# Mutating a nanobody against dynein light chain

The target was dynein light chain from Alveolata: MGESSTSREFQLPAVVAKGVDMSRERAAFAVEAAKKGYIALLKNDLKYWQEAAQMLKEEFDASFGGSWHVIVGQHFGAYVTHEAKQMIYIAIGPVHFLIYRHG

The starting nanobody, numbered sequentially, was: QVQLVETGGGLVQPGGSLRLSCTASGFKIELASMNWVRQAPGKGLEWLSRIIPLIGTKKYADSVKGRFTISRDNAKNTLYLQMNSLQPDDTAVYFCARRKLGGKGGLGGFDSWGQGTQVTVSS

Predicted starting complex, target first:
Amino acid sequence: MGESSTSREFQLPAVVAKGVDMSRERAAFAVEAAKKGYIALLKNDLKYWQEAAQMLKEEFDASFGGSWHVIVGQHFGAYVTHEAKQMIYIAIGPVHFLIYRHG
Amino acid sequence: QVQLVETGGGLVQPGGSLRLSCTASGFKIELASMNWVRQAPGKGLEWLSRIIPLIGTKKYADSVKGRFTISRDNAKNTLYLQMNSLQPDDTAVYFCARRKLGGKGGLGGFDSWGQGTQVTVSS
Repeated sequence: MGESSTSREFQLPAVVAKGVDMSRERAAFAVEAAKKGYIALLKNDLKYWQEAAQMLKEEFDASFGGSWHVIVGQHFGAYVTHEAKQMIYIAIGPVHFLIYRHG
Repeated sequence: QVQLVETGGGLVQPGGSLRLSCTASGFKIELASMNWVRQAPGKGLEWLSRIIPLIGTKKYADSVKGRFTISRDNAKNTLYLQMNSLQPDDTAVYFCARRKLGGKGGLGGFDSWGQGTQVTVSS
């Protein structure tokens, strides 16, 4: 009953880059990676915020080098030192992603 | 139950090509660091390539860079290794392996292995 209407594609909440100190190309990469992490969390393919954070860190370390840091969660305050042009802060609905390079 | 099954090995002449496949079950390969490792006769394990979770950034050992290409098909839950310009020194058993989430680098960080597929490069 209503089975045909339940096969819709998953739709994401609005994705907002709340703070960007990063090249346009790298920021686009960050948004795409964050979307994939968010979807994995939403589907319960990942149990913990830390797992998404670790996957994003691995992706950024591998793609861009240096030491990247990632914080993922719904309610956090953060104030960090970061390299110029190597930080982005993204919201996907209630979930926030802080991604930056330092060290 | 996590399972990795390699296929596609065989005998090939020098300069030839093979494509290896690794079908995974029990987990989604797009959420794991997936790797190819080989063991030549009488030798230790040699890491060849990995594909990083999510976006799928690819890394290669210097010994195979430019000749081998790692890829994956997330819908089929299958990892691939395209091997071109094969030489006798590429003769080995080839394994796919999953790196544990948060695992260290190196060969000790793998928590699942396939049974391997033999590749023999010979005239």

All structures and binding outcomes here were computed, and none was measured.

## Round 1: L54D

The binder's Leu54, in CDR2, lay against the target's Lys36, Met55 and Leu56. With aspartate there, predicted affinity fell sharply, and no reliable complex emerged. Burying a charge among those largely nonpolar side chains was probably too costly.

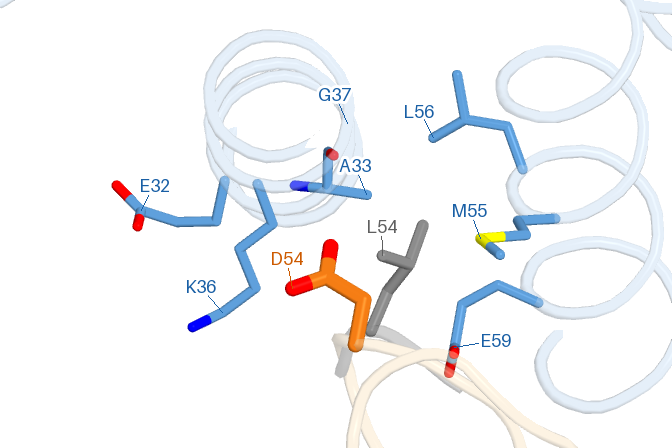
L54D overlaid on the parent's pose, with the old side chain gray, the new one orange and target residues, including Lys36, Met55 and Leu56, blue. The close-ups each come from a single predicted structure, whose polar contacts are dashed; the text counts only contacts that most of the models share.

## Round 2: G102L

Leucine replaced the binder's Gly102, a CDR3 residue that only grazed the target's Gln54. The design ranked better and became the parent. Leu102 rested against the target's Tyr48, Gln50 and Glu51, and both it and the binder's Lys100 gained backbone hydrogen bonds to Gln54. The added side chain likely covered unused surface.

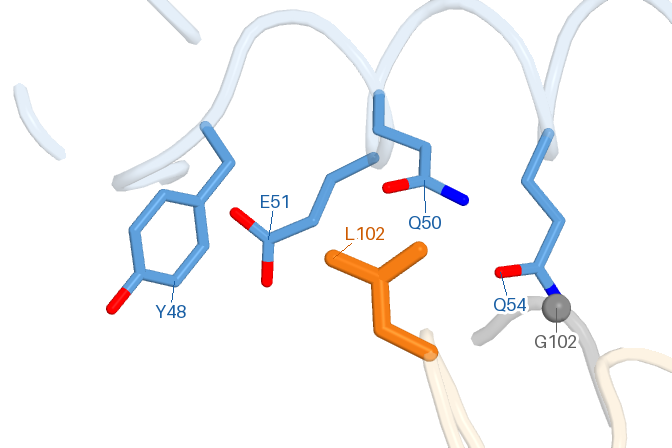
G102L beside target Tyr48, Gln50, Glu51 and Gln54, with the old binder overlaid on the new pose.

## Round 3: I52K/I55A/L102Q

Along with Leu102, this round changed the binder's Ile52, which touched target Glu58, Glu59 and Ala62, and Ile55, which touched target Phe29, Glu32, Ala33, Lys36 and Glu59. It ranked far worse, with no dependable pose. Losing so much hydrophobic bulk may explain that, though no single mutation could be blamed.

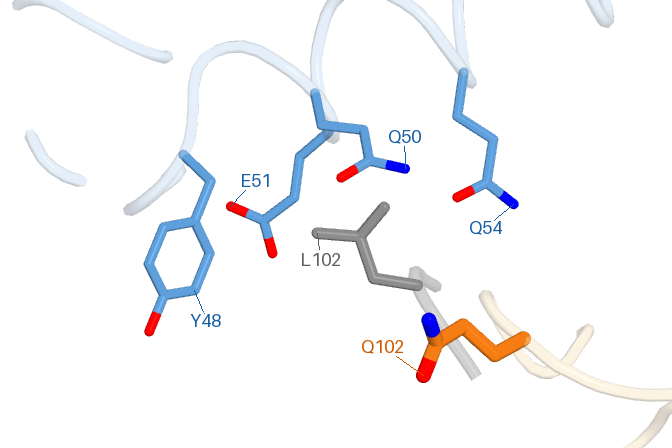
L102Q overlaid on the parent's pose near target Tyr48, Gln50 and Glu51.

## Round 4: L54F/I55N/R99Y

The binder's Leu54 and Ile55 sat against target helices, while its Arg99, in CDR3, formed a salt bridge with target Glu58. Mutating all three sent predicted affinity steeply down. The variant could not be placed reliably; crowding at 54, polarity at 55 and the lost charge were all plausible causes.

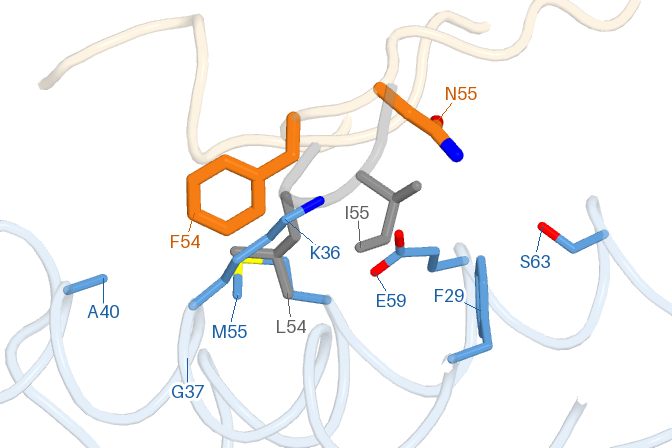
L54F/I55N among target Phe29, Lys36, Met55 and Glu59.

## Round 5: I52R/R99P/L102G

These mutations replaced the binder's Ile52 and Arg99, both touching target Glu58, and Leu102, beside target Tyr48. The result ranked far worse than the parent and lacked a convincing pose. Glycine undid the earlier gain, and proline may have distorted CDR3 besides removing a charge.

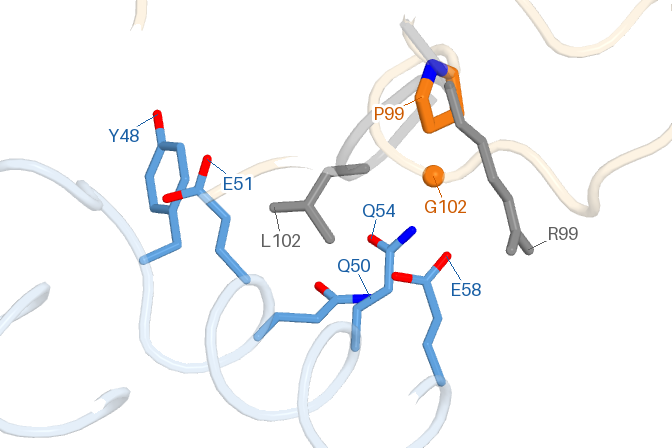
R99P/L102G overlaid on the parent's pose near target Tyr48, Gln54 and Glu58.

## Round 6: I55F

The binder's Ile55, which lay by target Phe29 and made a backbone hydrogen bond to Glu59, became phenylalanine. Predicted affinity fell. The ring kept the same neighbors, but that bond disappeared, as did those from binder Gly56 to target Glu59 and binder Thr57 to target Ser63. The extra bulk probably nudged the loop.

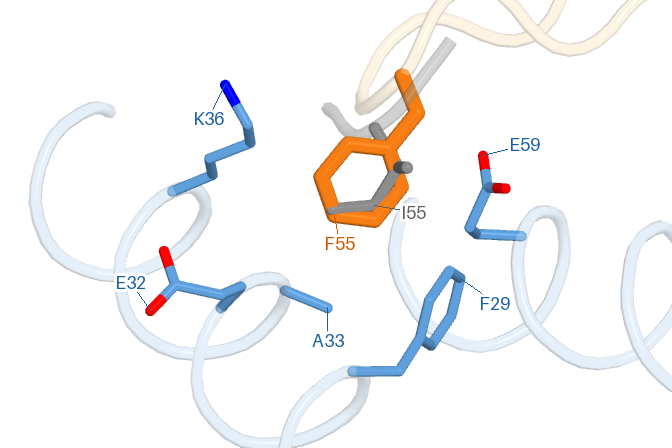
I55F beside target Phe29, Glu32, Ala33, Lys36 and Glu59.

## Round 7: L54I/R99E/G106A

In the parent, Leu54 touched target Met55, Arg99 paired with target Glu58, and Gly106 had no lasting contact. The triple mutant ranked far worse, and its binding mode was uncertain. Glutamate at 99 might have repelled Glu58, although isoleucine's different branching could also have mattered.

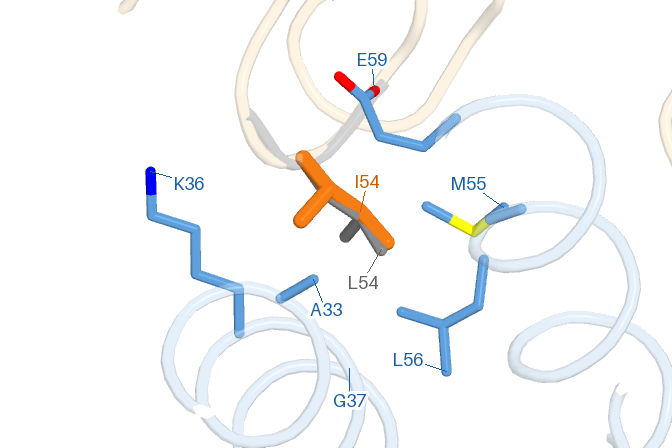
L54I among target Lys36, Met55 and Leu56.

## Round 8: K28H/L102Y/G106S

The binder's Lys28, in CDR1, formed a salt bridge with target Asp45. It was mutated together with Leu102, by target Tyr48, and the noncontacting Gly106. Predicted affinity dropped sharply, leaving no trustworthy pose. Histidine, usually neutral, would make a poor partner for Asp45, and tyrosine may have been too large.

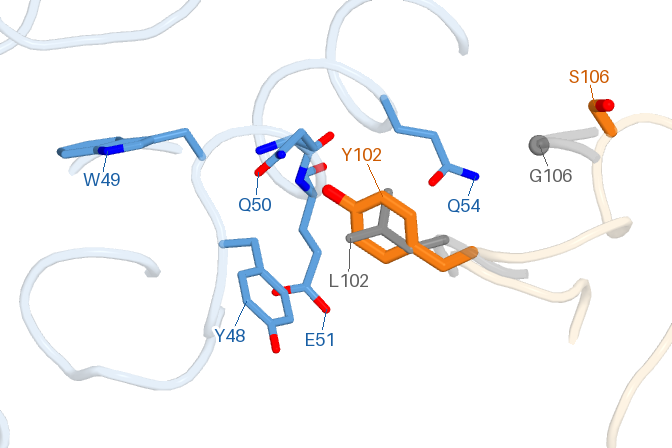
L102Y/G106S near target Tyr48, Trp49, Gln50 and Glu51.

## Round 9: I52L

The binder's Ile52, against target Glu58, Glu59 and Ala62, was exchanged for its isomer leucine. Predicted affinity rose, making this the parent. Leu52 kept Glu58 and Glu59 but left Ala62. The binder's Lys59 also lost Ala62, and its Lys100 lost the bond to target Gln54, so the contacts did not explain the gain.

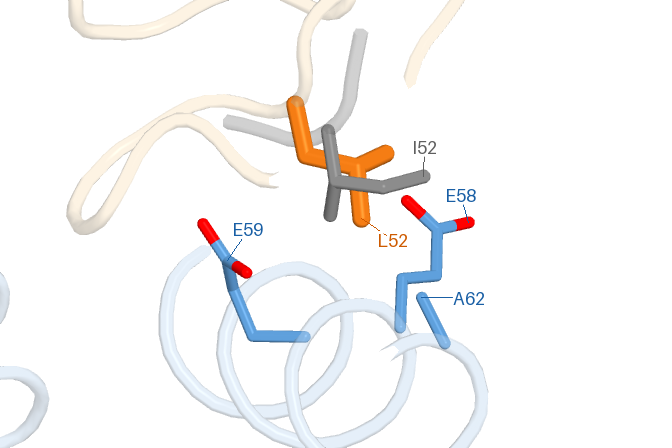
I52L beside target Glu58, Glu59 and Ala62.

## Round 10: R50L/P53Y/T57D

In CDR2, Arg50 brushed target Ala62, Pro53 leaned on target Met55, and Thr57 hydrogen-bonded to target Glu59 and Ser63. With all three replaced, the design ranked far worse. Leu50 made no stable contact, while Tyr53 kept Met55 and added a hydrogen bond to target Glu58. Asp57 brought its negative charge close to Glu59, a repulsion that may have outweighed that addition.

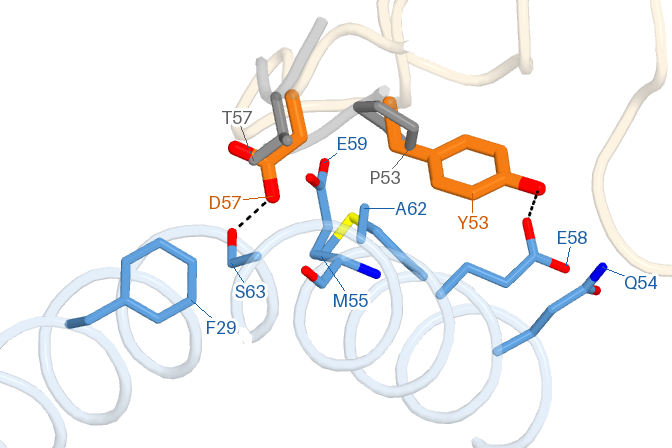
P53Y/T57D near target Met55, Glu58, Glu59 and Ser63.

## Round 11: I29F/I55F/T57V

The binder's Ile29 had no regular target partner, its Ile55 occupied the patch around target Ala33, and its Thr57 bonded to target Glu59 and Ser63. This combination ranked better and was carried forward.

The binder's new Phe29 stayed off the interface. Phe55 covered target Phe29, Glu32, Ala33, Lys36 and Glu59, and Val57 touched target Ala62. Hydrogen bonds from binder positions 55 to 57 vanished, while Leu54 gained a backbone bond to Glu59. Since I55F alone had hurt, the ring's value probably depended on its surroundings, perhaps valine at 57 or the earlier I52L.

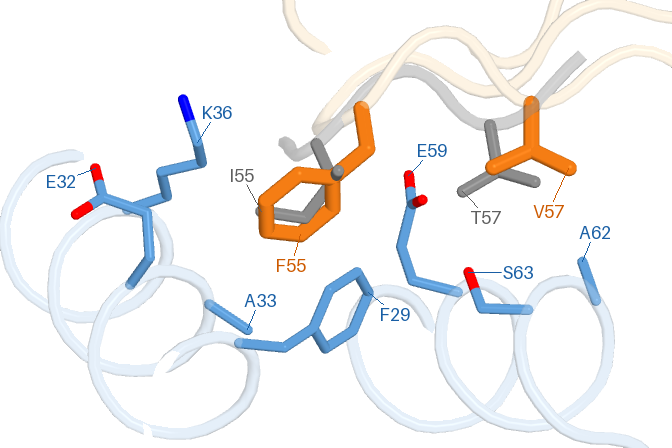
I55F/T57V beside target Phe29, Lys36, Glu59 and Ala62.

## Round 12: F55I/V57T/F110L

The binder's Phe55 and Val57, on target Phe29 and Ala62 respectively, were reverted, and the noncontacting Phe110 became leucine. Predicted affinity fell. Hydrogen bonds to target Glu59 and Ser63 returned, but Ile55 did not reach target Lys36. This suggested that the Phe55 and Val57 pairing was useful, although F110L could have contributed to the loss.

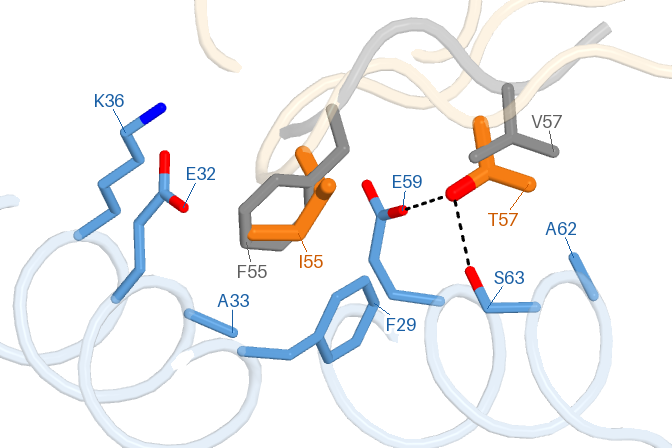
F55I/V57T near target Lys36, Glu59, Ala62 and Ser63.

## Round 13: L31V/L52Y/F55K

Before mutation, the binder's Leu31 touched target Ala40, Asp45 and Met55, Leu52 touched target Glu59, and Phe55 covered the patch around target Phe29. The variant ranked far worse. Val31 retained only Asp45, Tyr52 spread onto target Glu58 and Ala62, and the binder's Lys28 lost its salt bridge. Lys55 sat by the target's nonpolar Phe29 and Ala33, probably a poor home for a charge.

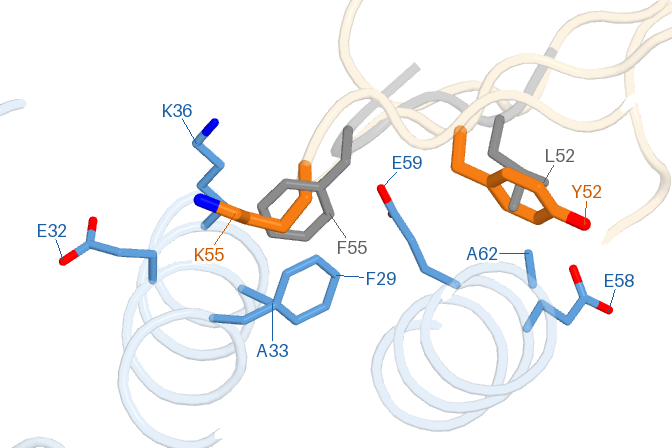
L52Y/F55K among target Phe29, Ala33, Glu58 and Glu59.

## Round 14: L31F

Phenylalanine took the place of the binder's Leu31, the CDR1 residue against target Ala40, Asp45 and Met55. Predicted affinity went down. The partners were unchanged and offered no explanation, though the rigid ring may have fitted less comfortably.

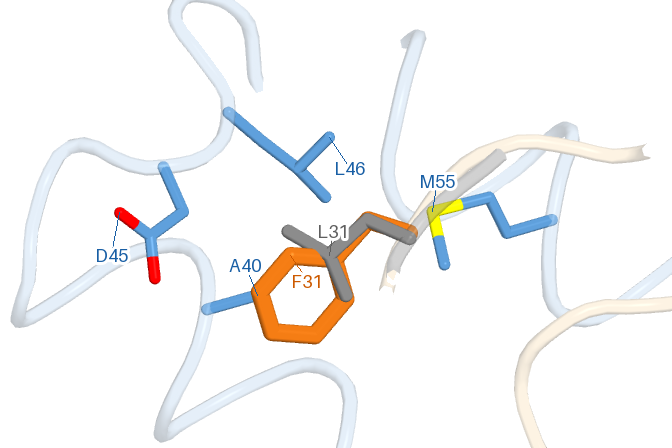
L31F beside target Ala40, Asp45, Leu46 and Met55.

## Round 15: F55I/V57T/L102G

The binder's Phe55, Val57 and Leu102, resting on target Phe29, Ala62 and Tyr48 respectively, returned to their starting identities. A large fall in predicted affinity followed. Ile55 and Thr57 behaved as in round 12, but Gly102 merely skimmed target Gln54. The steeper loss here again pointed to the value of Leu102.

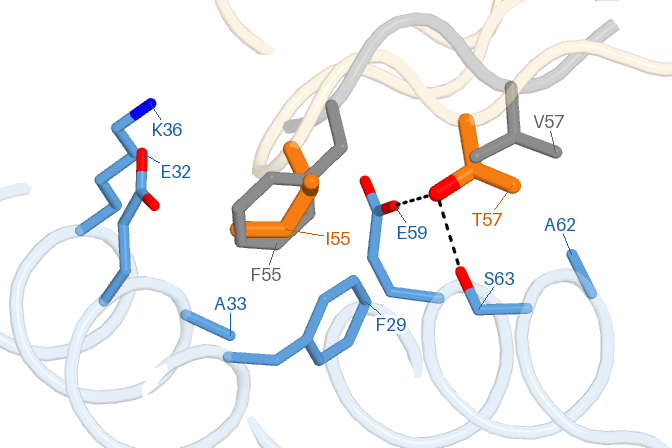
F55I/V57T beside target Phe29, Glu59, Ala62 and Ser63.

## Round 16: L54Y/F55R/R99K

This round altered the binder's Leu54 and Phe55, both against target Lys36 and Glu59, and Arg99, paired with target Glu58. It ranked far worse and yielded no credible complex. Because lysine preserved the charge at 99, the bulkier, more polar CDR2 residues seemed the likelier cause.

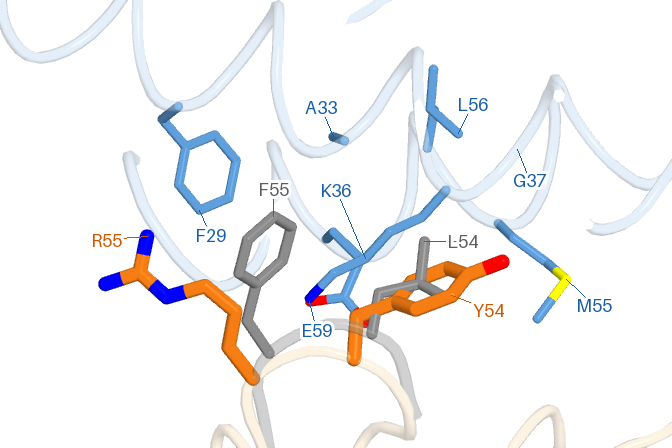
L54Y/F55R among target Phe29, Lys36, Met55 and Glu59.

## Round 17: R50I/V57A/R99Y

The parent's Arg50 and Val57 met target Ala62, the former only faintly, while its Arg99 held target Glu58. Replacing them lowered predicted affinity greatly. Ile50 had no steady partner, and Ala57 and Tyr99 made only glancing contact. A new hydrogen bond from binder Ser33 to Glu58 apparently could not offset the lost salt bridge and packing.

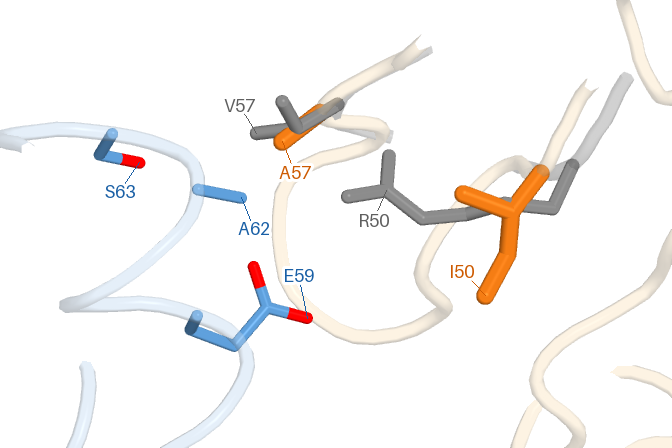
R50I/V57A near target Glu59, Ala62 and Ser63.

## Round 18: K28Y/L52N/L101T

Each binder loop received a mutation: at Lys28, paired with target Asp45; Leu52, on target Glu59; and Leu101, on target Glu51 and Gln54. The design ranked far worse, with no well-defined pose. Giving up a salt bridge and two leucines together was probably too much.

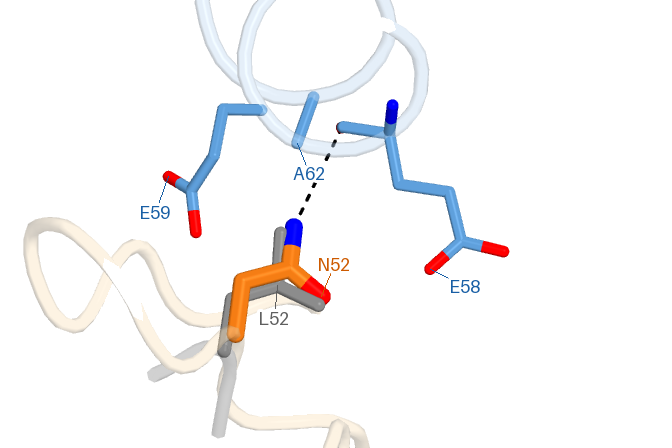
L52N beside target Glu58, Glu59 and Ala62.

## The final design

The best design came from round 11. It carried I29F/I52L/I55F/T57V/G102L, ranked far better than the start and had a confidently predicted interface.

Its sequence was: QVQLVETGGGLVQPGGSLRLSCTASGFKFELASMNWVRQAPGKGLEWLSRILPLFGVKKYADSVKGRFTISRDNAKNTLYLQMNSLQPDDTAVYFCARRKLLGKGGLGGFDSWGQGTQVTVSS

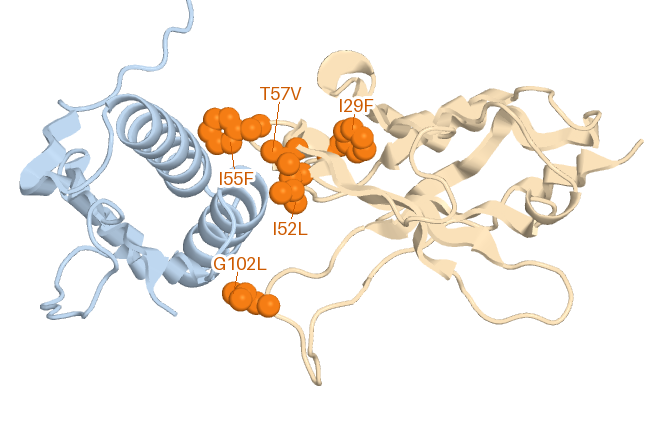
The final complex, with the target pale blue, the binder pale orange and side chains changed from the start as orange spheres.

## What this target wants from a binder

The predictions favored hydrophobic side chains laid along the target's helices, even beside charged residues, whose carbon stems offer packing surface. Single mutations gave the clearest evidence, supporting leucine at binder positions 31 and 54 near target Met55, at 52 by target Glu59, and at 102 by target Tyr48. The binder's Leu101 also packed at the interface but was never changed alone. Phenylalanine at 55, on the target's Phe29 patch, was favored only in a combination that included valine at 57.

The favored designs also kept the binder's Lys28 and Arg99 opposite target Asp45 and Glu58, though neither was tested in isolation.

The predictions disfavored aspartate at binder position 54, a ring at 31 and glycine at 102. They also went against combinations that put polar or charged residues at 52 or 55, or acids at 57 or 99 near the target's glutamates. Extra hydrogen bonds did not reliably raise predicted affinity, and side-chain fit appeared to matter more.